The binder covered a surface of the Piscirickettsia flagellar basal body-associated FliL family protein in which β-strands, carrying both aromatic and acidic side chains, lay alongside lysine-bearing helices. It was a nanobody of 122 residues, and all three of its complementarity-determining regions (CDRs) reached this surface. The structures and binding changes described here were produced by a computer model that assessed predicted interfaces, and none was measured.

Target sequence, possibly a single domain of the protein: MKKVELKESLGYLEFDPPFTLRFLDASGRYQLLRLDFALAFQPKADYPKLLSKMPEMRHEVLSAIHNFTSNELATTSGRQKLKGELLAKMRKITKPVLKGQGQIKFVLITFMVMQ

Starting nanobody sequence: QVQLQESGGGLVQPGGSLRLSCSASGSTSGIFKMGWYRQALGKQRELVANIRDNGYAKYIDSVKGRFTISRDNAKNMVYLQMNSLKPEDTAVYFCNARQVGRDPDESIYSYWGQGTQVTVSS

Predicted starting complex, target first:
């Protein structure tokens, strides 16, 4: 099965608005982070079920980001670690509404910048 | 790349109707959501309605029951039927499409049309 066909079968849920938050860096200065986050899931029909959990999911994304330093998030390995933690947390939050029929396949960090 | 072209705007009396159309062309594979935003003079652009590739539609409260979004997947068209128009609906209406990148690209891209003016005035 071609990768294009697999992507065409996935639903995408974007977290809007993007995440904007401040955190303290190692030098004691505040950094501003913008992060755009999305979920890939299957089947597409599960979109309303996932949307029902948006407040819980948003809180968990914010909580998870605060466990990382700005230096970690500036690296590919740090972003991959964050994505893995978010995938696990999103699966945990949504499992009750998906009832074993639906699945979050992966997460995307589609934009990230620190200033 | 994706190109969007709007049509159907114009001047109409309060209580009137208009139908906006948006065509998508170019590399359209991976578009999962299309919709309409509007921007009134001096205001920020706001969502009006969107429709997902599974048919799920969303509307802001102020247009529910008056506006209907629909899509024709075969033609890559999205429509906004606007009934019972009010002066507060006056704005430039923009078509938007959201497209997921092809593997390994994890980006989600936004494309915007040029906008079409809708004016509701007695």
């Amino acid at each position: 099965m071609k990768k294009v066909e697999l992507k065409e079968s996935l639903g995408y849920l974007e977290f809007d608005p993007p995440f904007t938050l401040r955190f303290l860096d190692a030098s004691g200065r505040y950094q501003l982070l913008r992060l755009d986050f999305a979920l890939a899931f299957q089947p597409k029909a599960d979109y309303p079920k996932l949307l029902s959990k948006m407040p819980e999911m948003r809180h968990e994304v914010l909580s998870a980001i605060h466990n990382f330093t700005s230096n970690e998030l500036a690296t590919t390995s740090g972003r991959q670690k964050l994505k893995g933690e978010l995938l696990a947390k999103m699966r945990k939050i949504t499992k009750p509404v998906l009832k074993g029929q639906g699945q979050i396949k992966f997460v995307l960090i589609t934009f990230m910048v620190m200033q | 790349q994706v190109q969007l072209q709007e049509s159907g705007g114009g001047l109409v009396q309060p209580g009137g109707s208009l139908r906006l159309s948006c065509s998508a062309s170019g590399s359209t594979s991976g578009i999962f959501k299309m919709g309409w935003y509007r921007q009134a003079l001096g205001k920020q652009r706001e969502l009006v309605a969107n429709i997902r590739d599974n048919g799920y539609a969303k509307y802001i409260d102020s247009v529910k029951g008056r506006f209907t979004i629909s899509r024709d997947n075969a033609k890559n068209m999205v429509y906004l039927q606007m009934n019972s128009l009010k002066p507060e609906d006056t704005a430039v209406y923009f078509c938007n499409a959201r497209q997921v990148g092809r593997d390994p690209d994890e980006s989600i891209y936004s494309y915007w049309g040029q906008g079409t003016q809708v004016t509701v005035s007695s």

Residues were numbered sequentially along each chain, without an antibody numbering scheme. In the starting model, CDR1 met target E8, Y12 and E14, and CDR2 lay mainly against the helical residues K44, Y47 and P48. CDR3 extended from the target's N-terminal helix across the strands to K83. Each mutant was made from, and compared with, the working design, meaning the best sequence found up to that point.

The first mutant, F32G in CDR1, made predicted binding far weaker. The binder's phenylalanine had rested against target Y12 and E14, two strand residues whose side chains point to the same face. Glycine left nothing to cover them, and the model could no longer place the nanobody with confidence. Loss of the ring was the likely cause, perhaps compounded by a more flexible loop, and the starting sequence was retained.

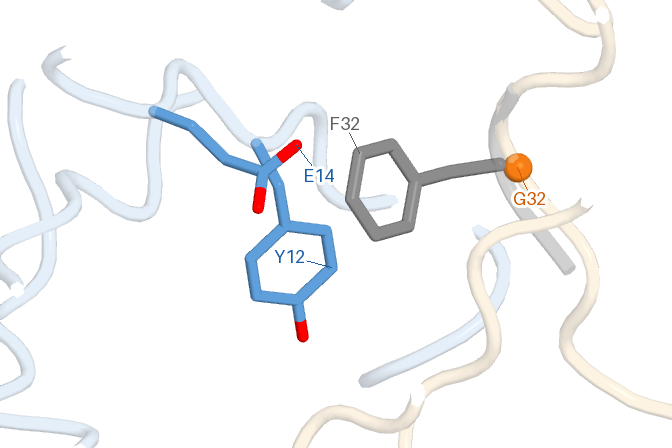
F32G laid onto the earlier design's pose beside target Y12 and E14, with the old side chain in gray, the new one in orange and target residues in blue. Dashes in these pictures mark polar contacts in a single prediction; the text goes by what most predictions agree on, which may be fewer bonds.

N54V, in CDR2, outperformed the starting sequence in silico. The asparagine had formed a hydrogen bond to the backbone of target K44, whereas valine made nonpolar contact with the same residue. A lysine offers several methylene groups beneath its charged tip, and covering these may have been worth more than a hydrogen bond for which water could compete. Although binder R102 lost its close contact with target V4, this mutant became the working design.

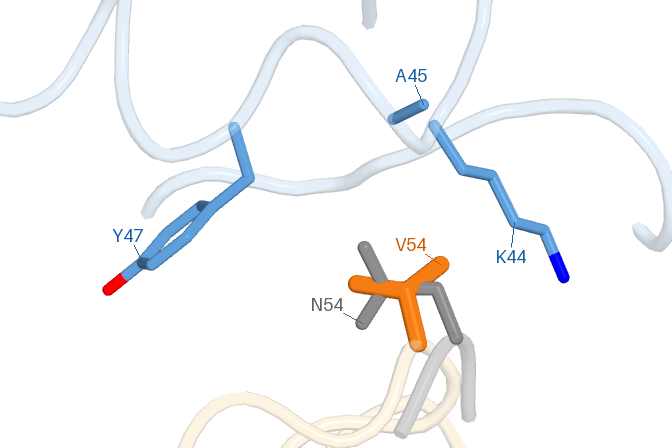
N54V with target K44, A45 and Y47.

With R98L in CDR3, predicted binding was much weaker. The arginine had formed a salt bridge with target E14, and the leucine mutant yielded no reliable arrangement of the complex. Leucine can neither balance a carboxylate's charge nor donate a hydrogen bond to it, so E14 was plausibly left short of a partner, even with binder K33 available. R98 was kept.

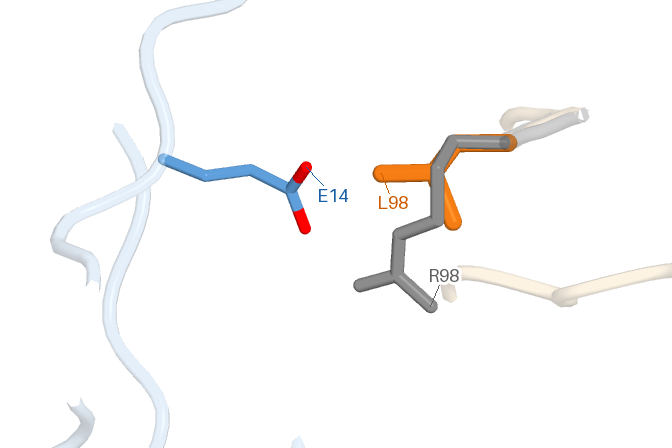
R98L superimposed on the earlier design's pose, next to target E14.

R52Q gave stronger predicted binding. In CDR2, the arginine had lain against target Y47 while hydrogen bonding to the backbone of target Y12. Glutamine gave up that backbone bond, but stayed against Y47 and formed a hydrogen bond with it. The shorter, neutral side chain may have fitted the tyrosine better, and it also removed a positive charge from a loop facing target K44. The substitution joined N54V in the working design.

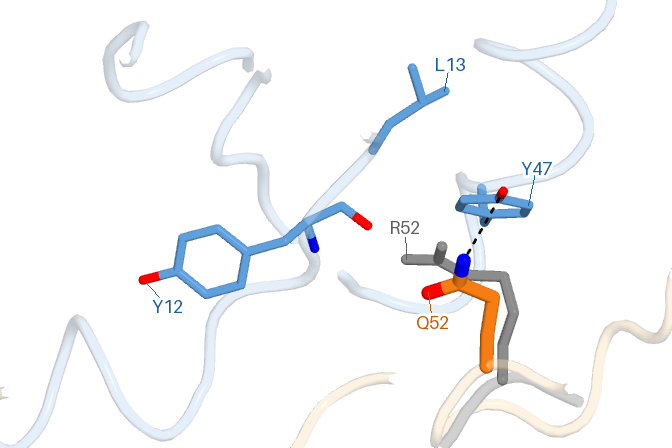
R52Q with target Y12, L13 and Y47.

R102A left predicted binding essentially unchanged. By this stage the CDR3 arginine only grazed target V4 and K7, and alanine kept a similarly faint contact with K7. Nearby, binder V100 gained a backbone hydrogen bond to K7 without any evident benefit. The long side chain therefore seemed to contribute little, and the mutant was not adopted.

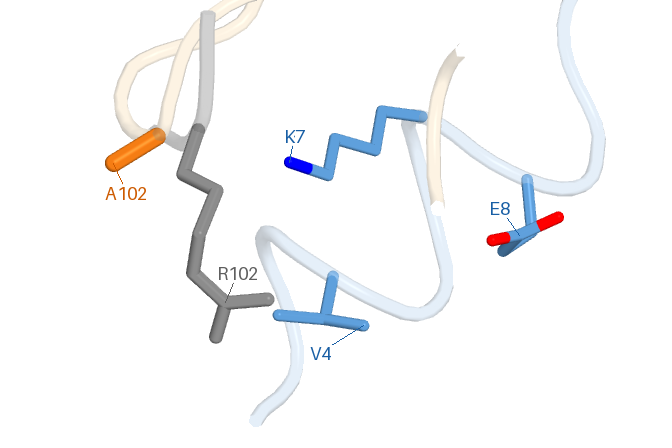
R102A near target V4, K7 and E8.

At the adjacent position, G101Y underperformed the working design in silico. The glycine had made a backbone hydrogen bond to target K7; the tyrosine instead leaned on target V4, and the nanobody shifted on the surface. Binder E106 lost its salt bridge with target K83 and came to lie against target F106 and L108. Accommodating the ring apparently cost more in polar interactions than the new packing returned, so glycine was retained.

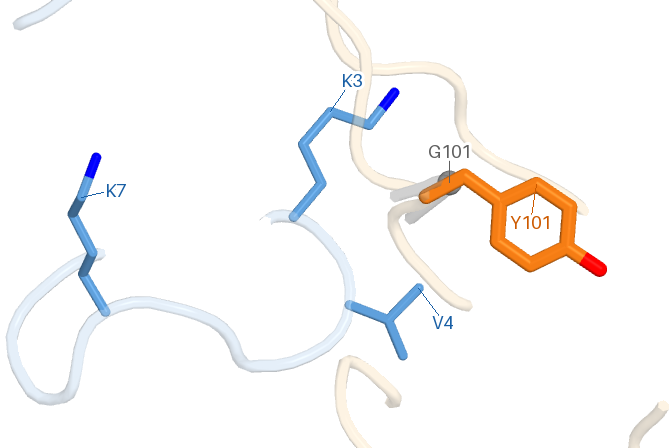
G101Y with target K3, V4 and K7.

D103E made no appreciable difference to predicted binding. The CDR3 aspartate had both lain against target K3 and formed a salt bridge with it, while the longer glutamate merely brushed target V4. That these contacts could go without a penalty suggested that the charge pair, near the end of the target chain, added little. The working design kept D103.

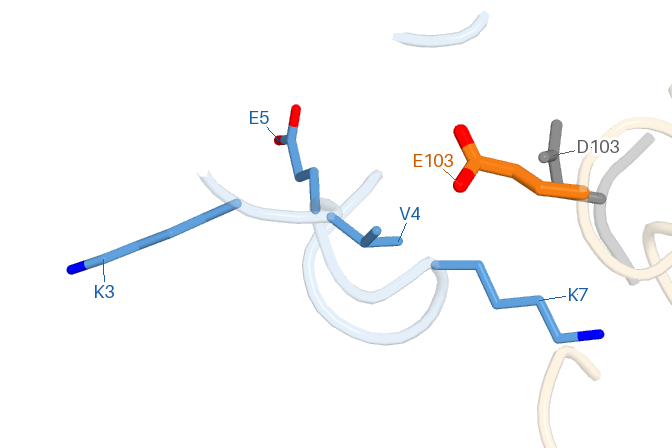
D103E with target K3, V4, E5 and K7.

The double mutant A57P+R102A outperformed the working design in silico. Neither alanine nor proline at CDR2 position 57 made a lasting contact with the target, and A102 again had only marginal contact with target K7. The gains appeared elsewhere in CDR3, where binder P104 settled against K7 and formed a backbone hydrogen bond with target Y12, and binder D105 met target F106. Binder Y56 meanwhile lost a contact with target L51, and the salt bridge from binder E106 to target K83 disappeared.

Because R102A alone had been neutral in the same background, the improvement pointed to A57P or to the combination. Proline restricts the backbone and might have steadied CDR2, but the contacts did not show how this would affect CDR3. Both substitutions were carried forward.

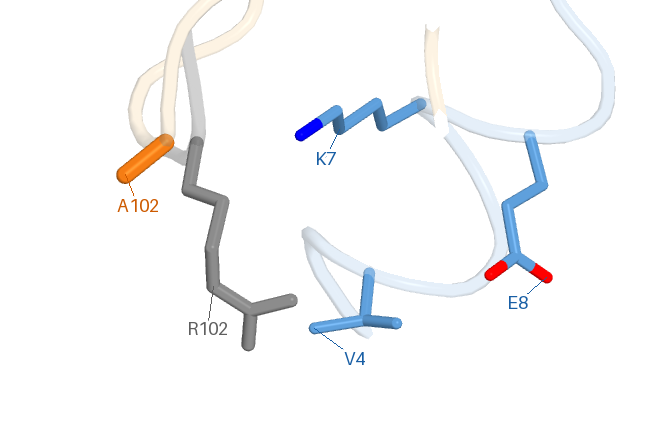
R102A, from the double mutant, with target V4, K7 and E8.

Predicted binding became weaker with S107P. The CDR3 serine had scarcely reached target L108, whereas proline sat against target T110. However, the recently acquired contacts of binder P104 with target K7 and Y12, and of binder D105 with target F106, were all lost, and P104 met F106 instead. The constrained proline backbone probably reshaped the loop at a cost greater than the local gain. Serine was kept.

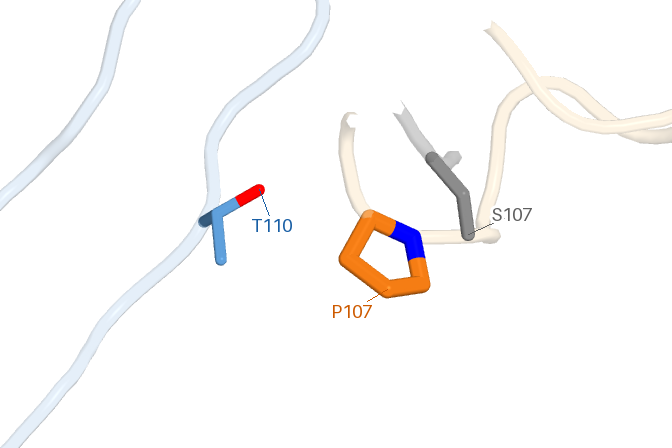
S107P beside target T110.

A102N performed about as well as the working design in silico. Like alanine, asparagine made only glancing contact with target K7, consistent with a peripheral position that accepted quite different side chains. Binder P104 again lost its contacts with target K7 and Y12, this time without a penalty, which cautioned against attributing the preceding results to those contacts alone. Alanine remained at position 102.

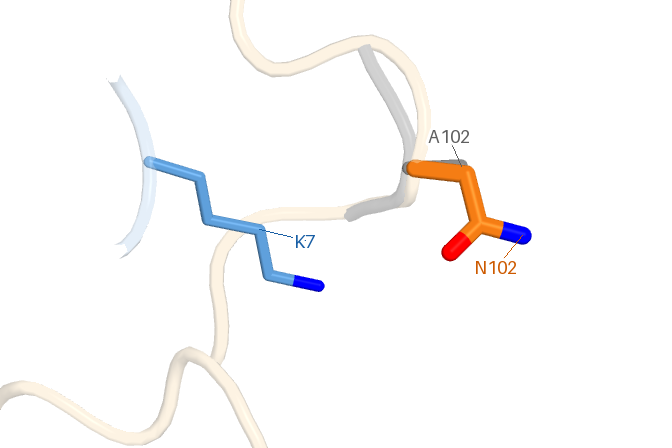
A102N beside target K7.

F32Y weakened predicted binding. Tyrosine preserved the phenylalanine's contacts with target Y12 and E14 and added a hydrogen bond to E14. At the same time, binder K33 lost a salt bridge that it had by then formed with target D16, and binder I108 lost contact with E14. The added hydroxyl appeared to disturb an already well-occupied site around the glutamate, and the mutant was set aside.

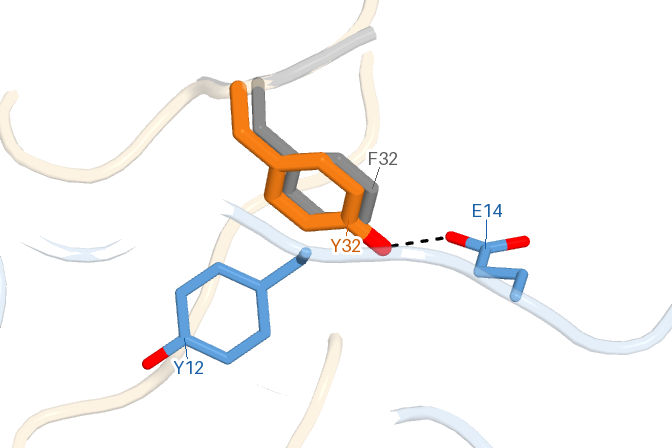
F32Y with target Y12 and E14.

F32V underperformed by a wide margin in silico. Where phenylalanine had spanned target Y12 and E14, valine left the model without a dependable binding orientation. Nonpolar character was evidently insufficient, presumably because a short, branched side chain could not supply the reach or flat surface of a ring. F32 stayed in place.

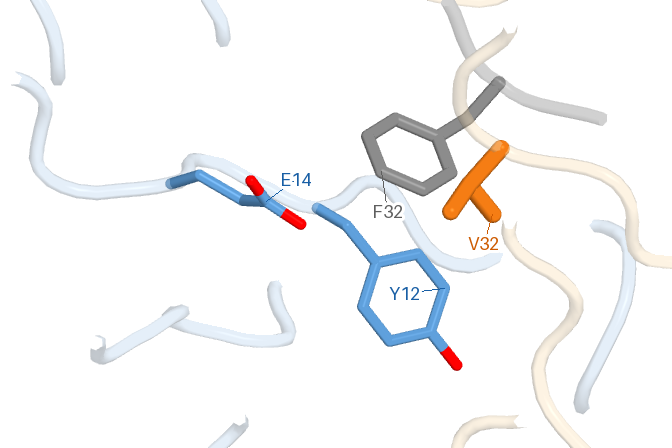
F32V with target Y12 and E14.

D103E, now made in the background containing A57P+R102A, again left predicted binding about the same. This time glutamate preserved the aspartate's salt bridge with target K3, and binder P104 picked up a contact with target F106. The substitution had thus been neutral both with and without the bridge, supporting the inference that this pairing was a minor contributor. It was not carried forward.

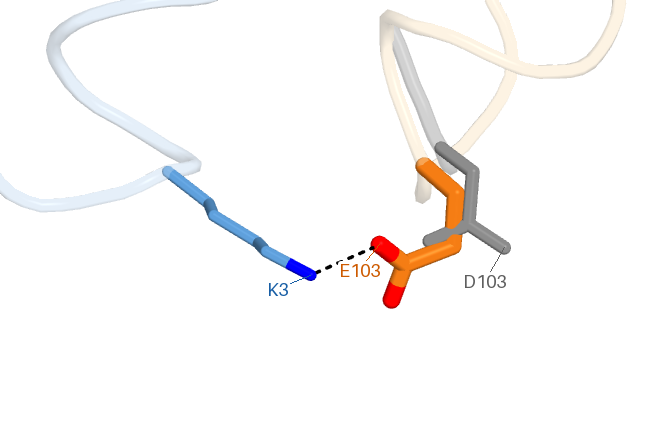
D103E beside target K3.

Y56D caused a large drop in predicted binding. The CDR2 tyrosine had covered Y47 and P48 on a target helix, whereas aspartate made no persistent contact. In CDR3, P104 and D105 lost their contacts with target K7, Y12 and F106, although binder E106 recovered its salt bridge with target K83. A small, strongly hydrated carboxylate is a poor match for tyrosine and proline rings, and uncovering them probably loosened the wider interface. Y56 was retained.

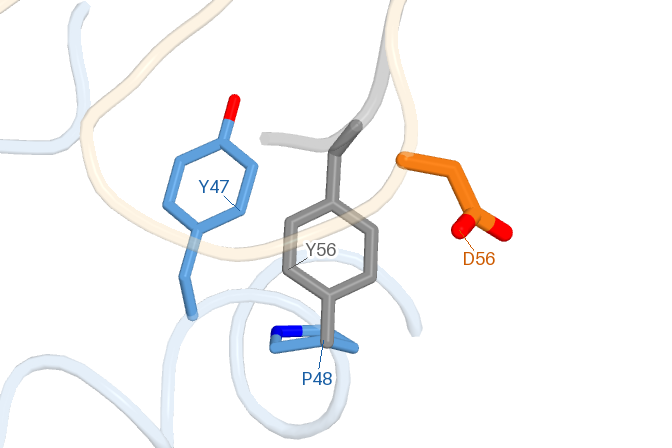
Y56D with target Y47 and P48.

For F32E, predicted binding was far weaker. The phenylalanine's contacts with target Y12 and E14 gave way to a complex that could not be modelled with any certainty. Glutamate removed the aromatic surface and would have brought a negative charge close to E14. Repulsion may have contributed, although uncharged glycine and valine had shown that losing the ring could be enough. The working design was unchanged.

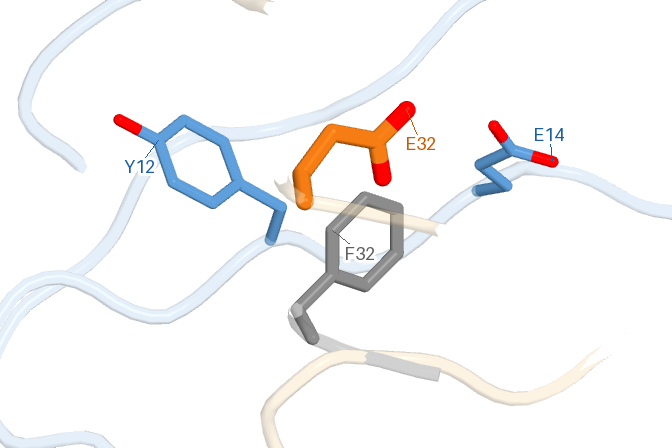
F32E with target Y12 and E14.

G30E+R98A strongly underperformed in silico. In CDR1, glutamate made firm contact with target K7, which glycine had only skirted, but alanine at position 98 lost the salt bridge to target E14 and had no stable contact of its own. Also lost were the hydrogen bond from binder S29 to target E8 and the salt bridges from binder K33 and D103 to target D16 and K3, respectively. Removal of the arginine was a plausible cause, given the result for R98L, but neither substitution was tested alone and G30E may have contributed. Neither was adopted.

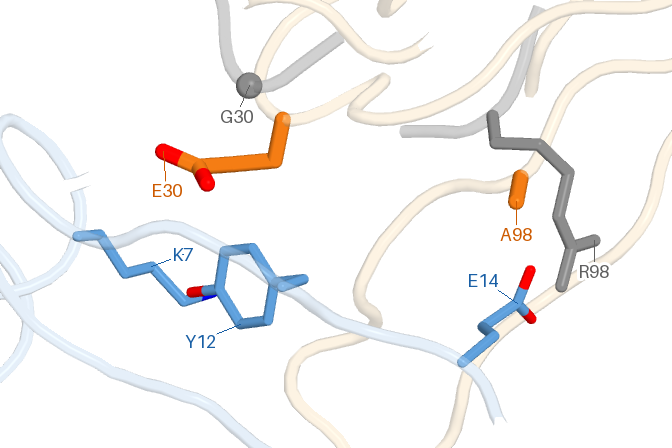
G30E+R98A with target K7, Y12 and E14.

The best design overall was therefore R52Q+N54V+A57P+R102A. Its predicted binding was far stronger than that of the starting nanobody, and its interface was modelled with confidence.

Final nanobody sequence: QVQLQESGGGLVQPGGSLRLSCSASGSTSGIFKMGWYRQALGKQRELVANIQDVGYPKYIDSVKGRFTISRDNAKNMVYLQMNSLKPEDTAVYFCNARQVGADPDESIYSYWGQGTQVTVSS

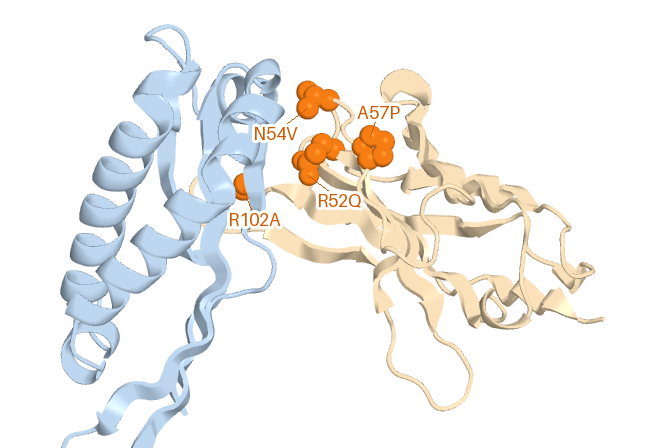
The final complex, with the target in pale blue, the binder in pale orange and side chains that differ from the start as orange spheres.

Taken together, the predictions favored a binder anchored on two target patches. At the strand residues Y12 and E14, they favored phenylalanine at binder position 32 and a positively charged arginine at 98, with binder K33 pairing with target E14 and D16. At the helical patch of K44, Y47 and P48, they favored an aromatic residue at 56, neutral glutamine at 52 and a small nonpolar side chain at 54. Proline at 57 was beneficial in the company of A102, while positions 102 and 103, facing the target's N-terminal helix, tolerated the alternatives tried. The changes to avoid were removing the rings at 32 or 56, removing the charge at 98, adding a hydroxyl to F32, and introducing a bulky ring at 101 or proline at 107. The last three each made a new contact yet weakened predicted binding, so the models favored added contacts only where the surrounding interface could accommodate them.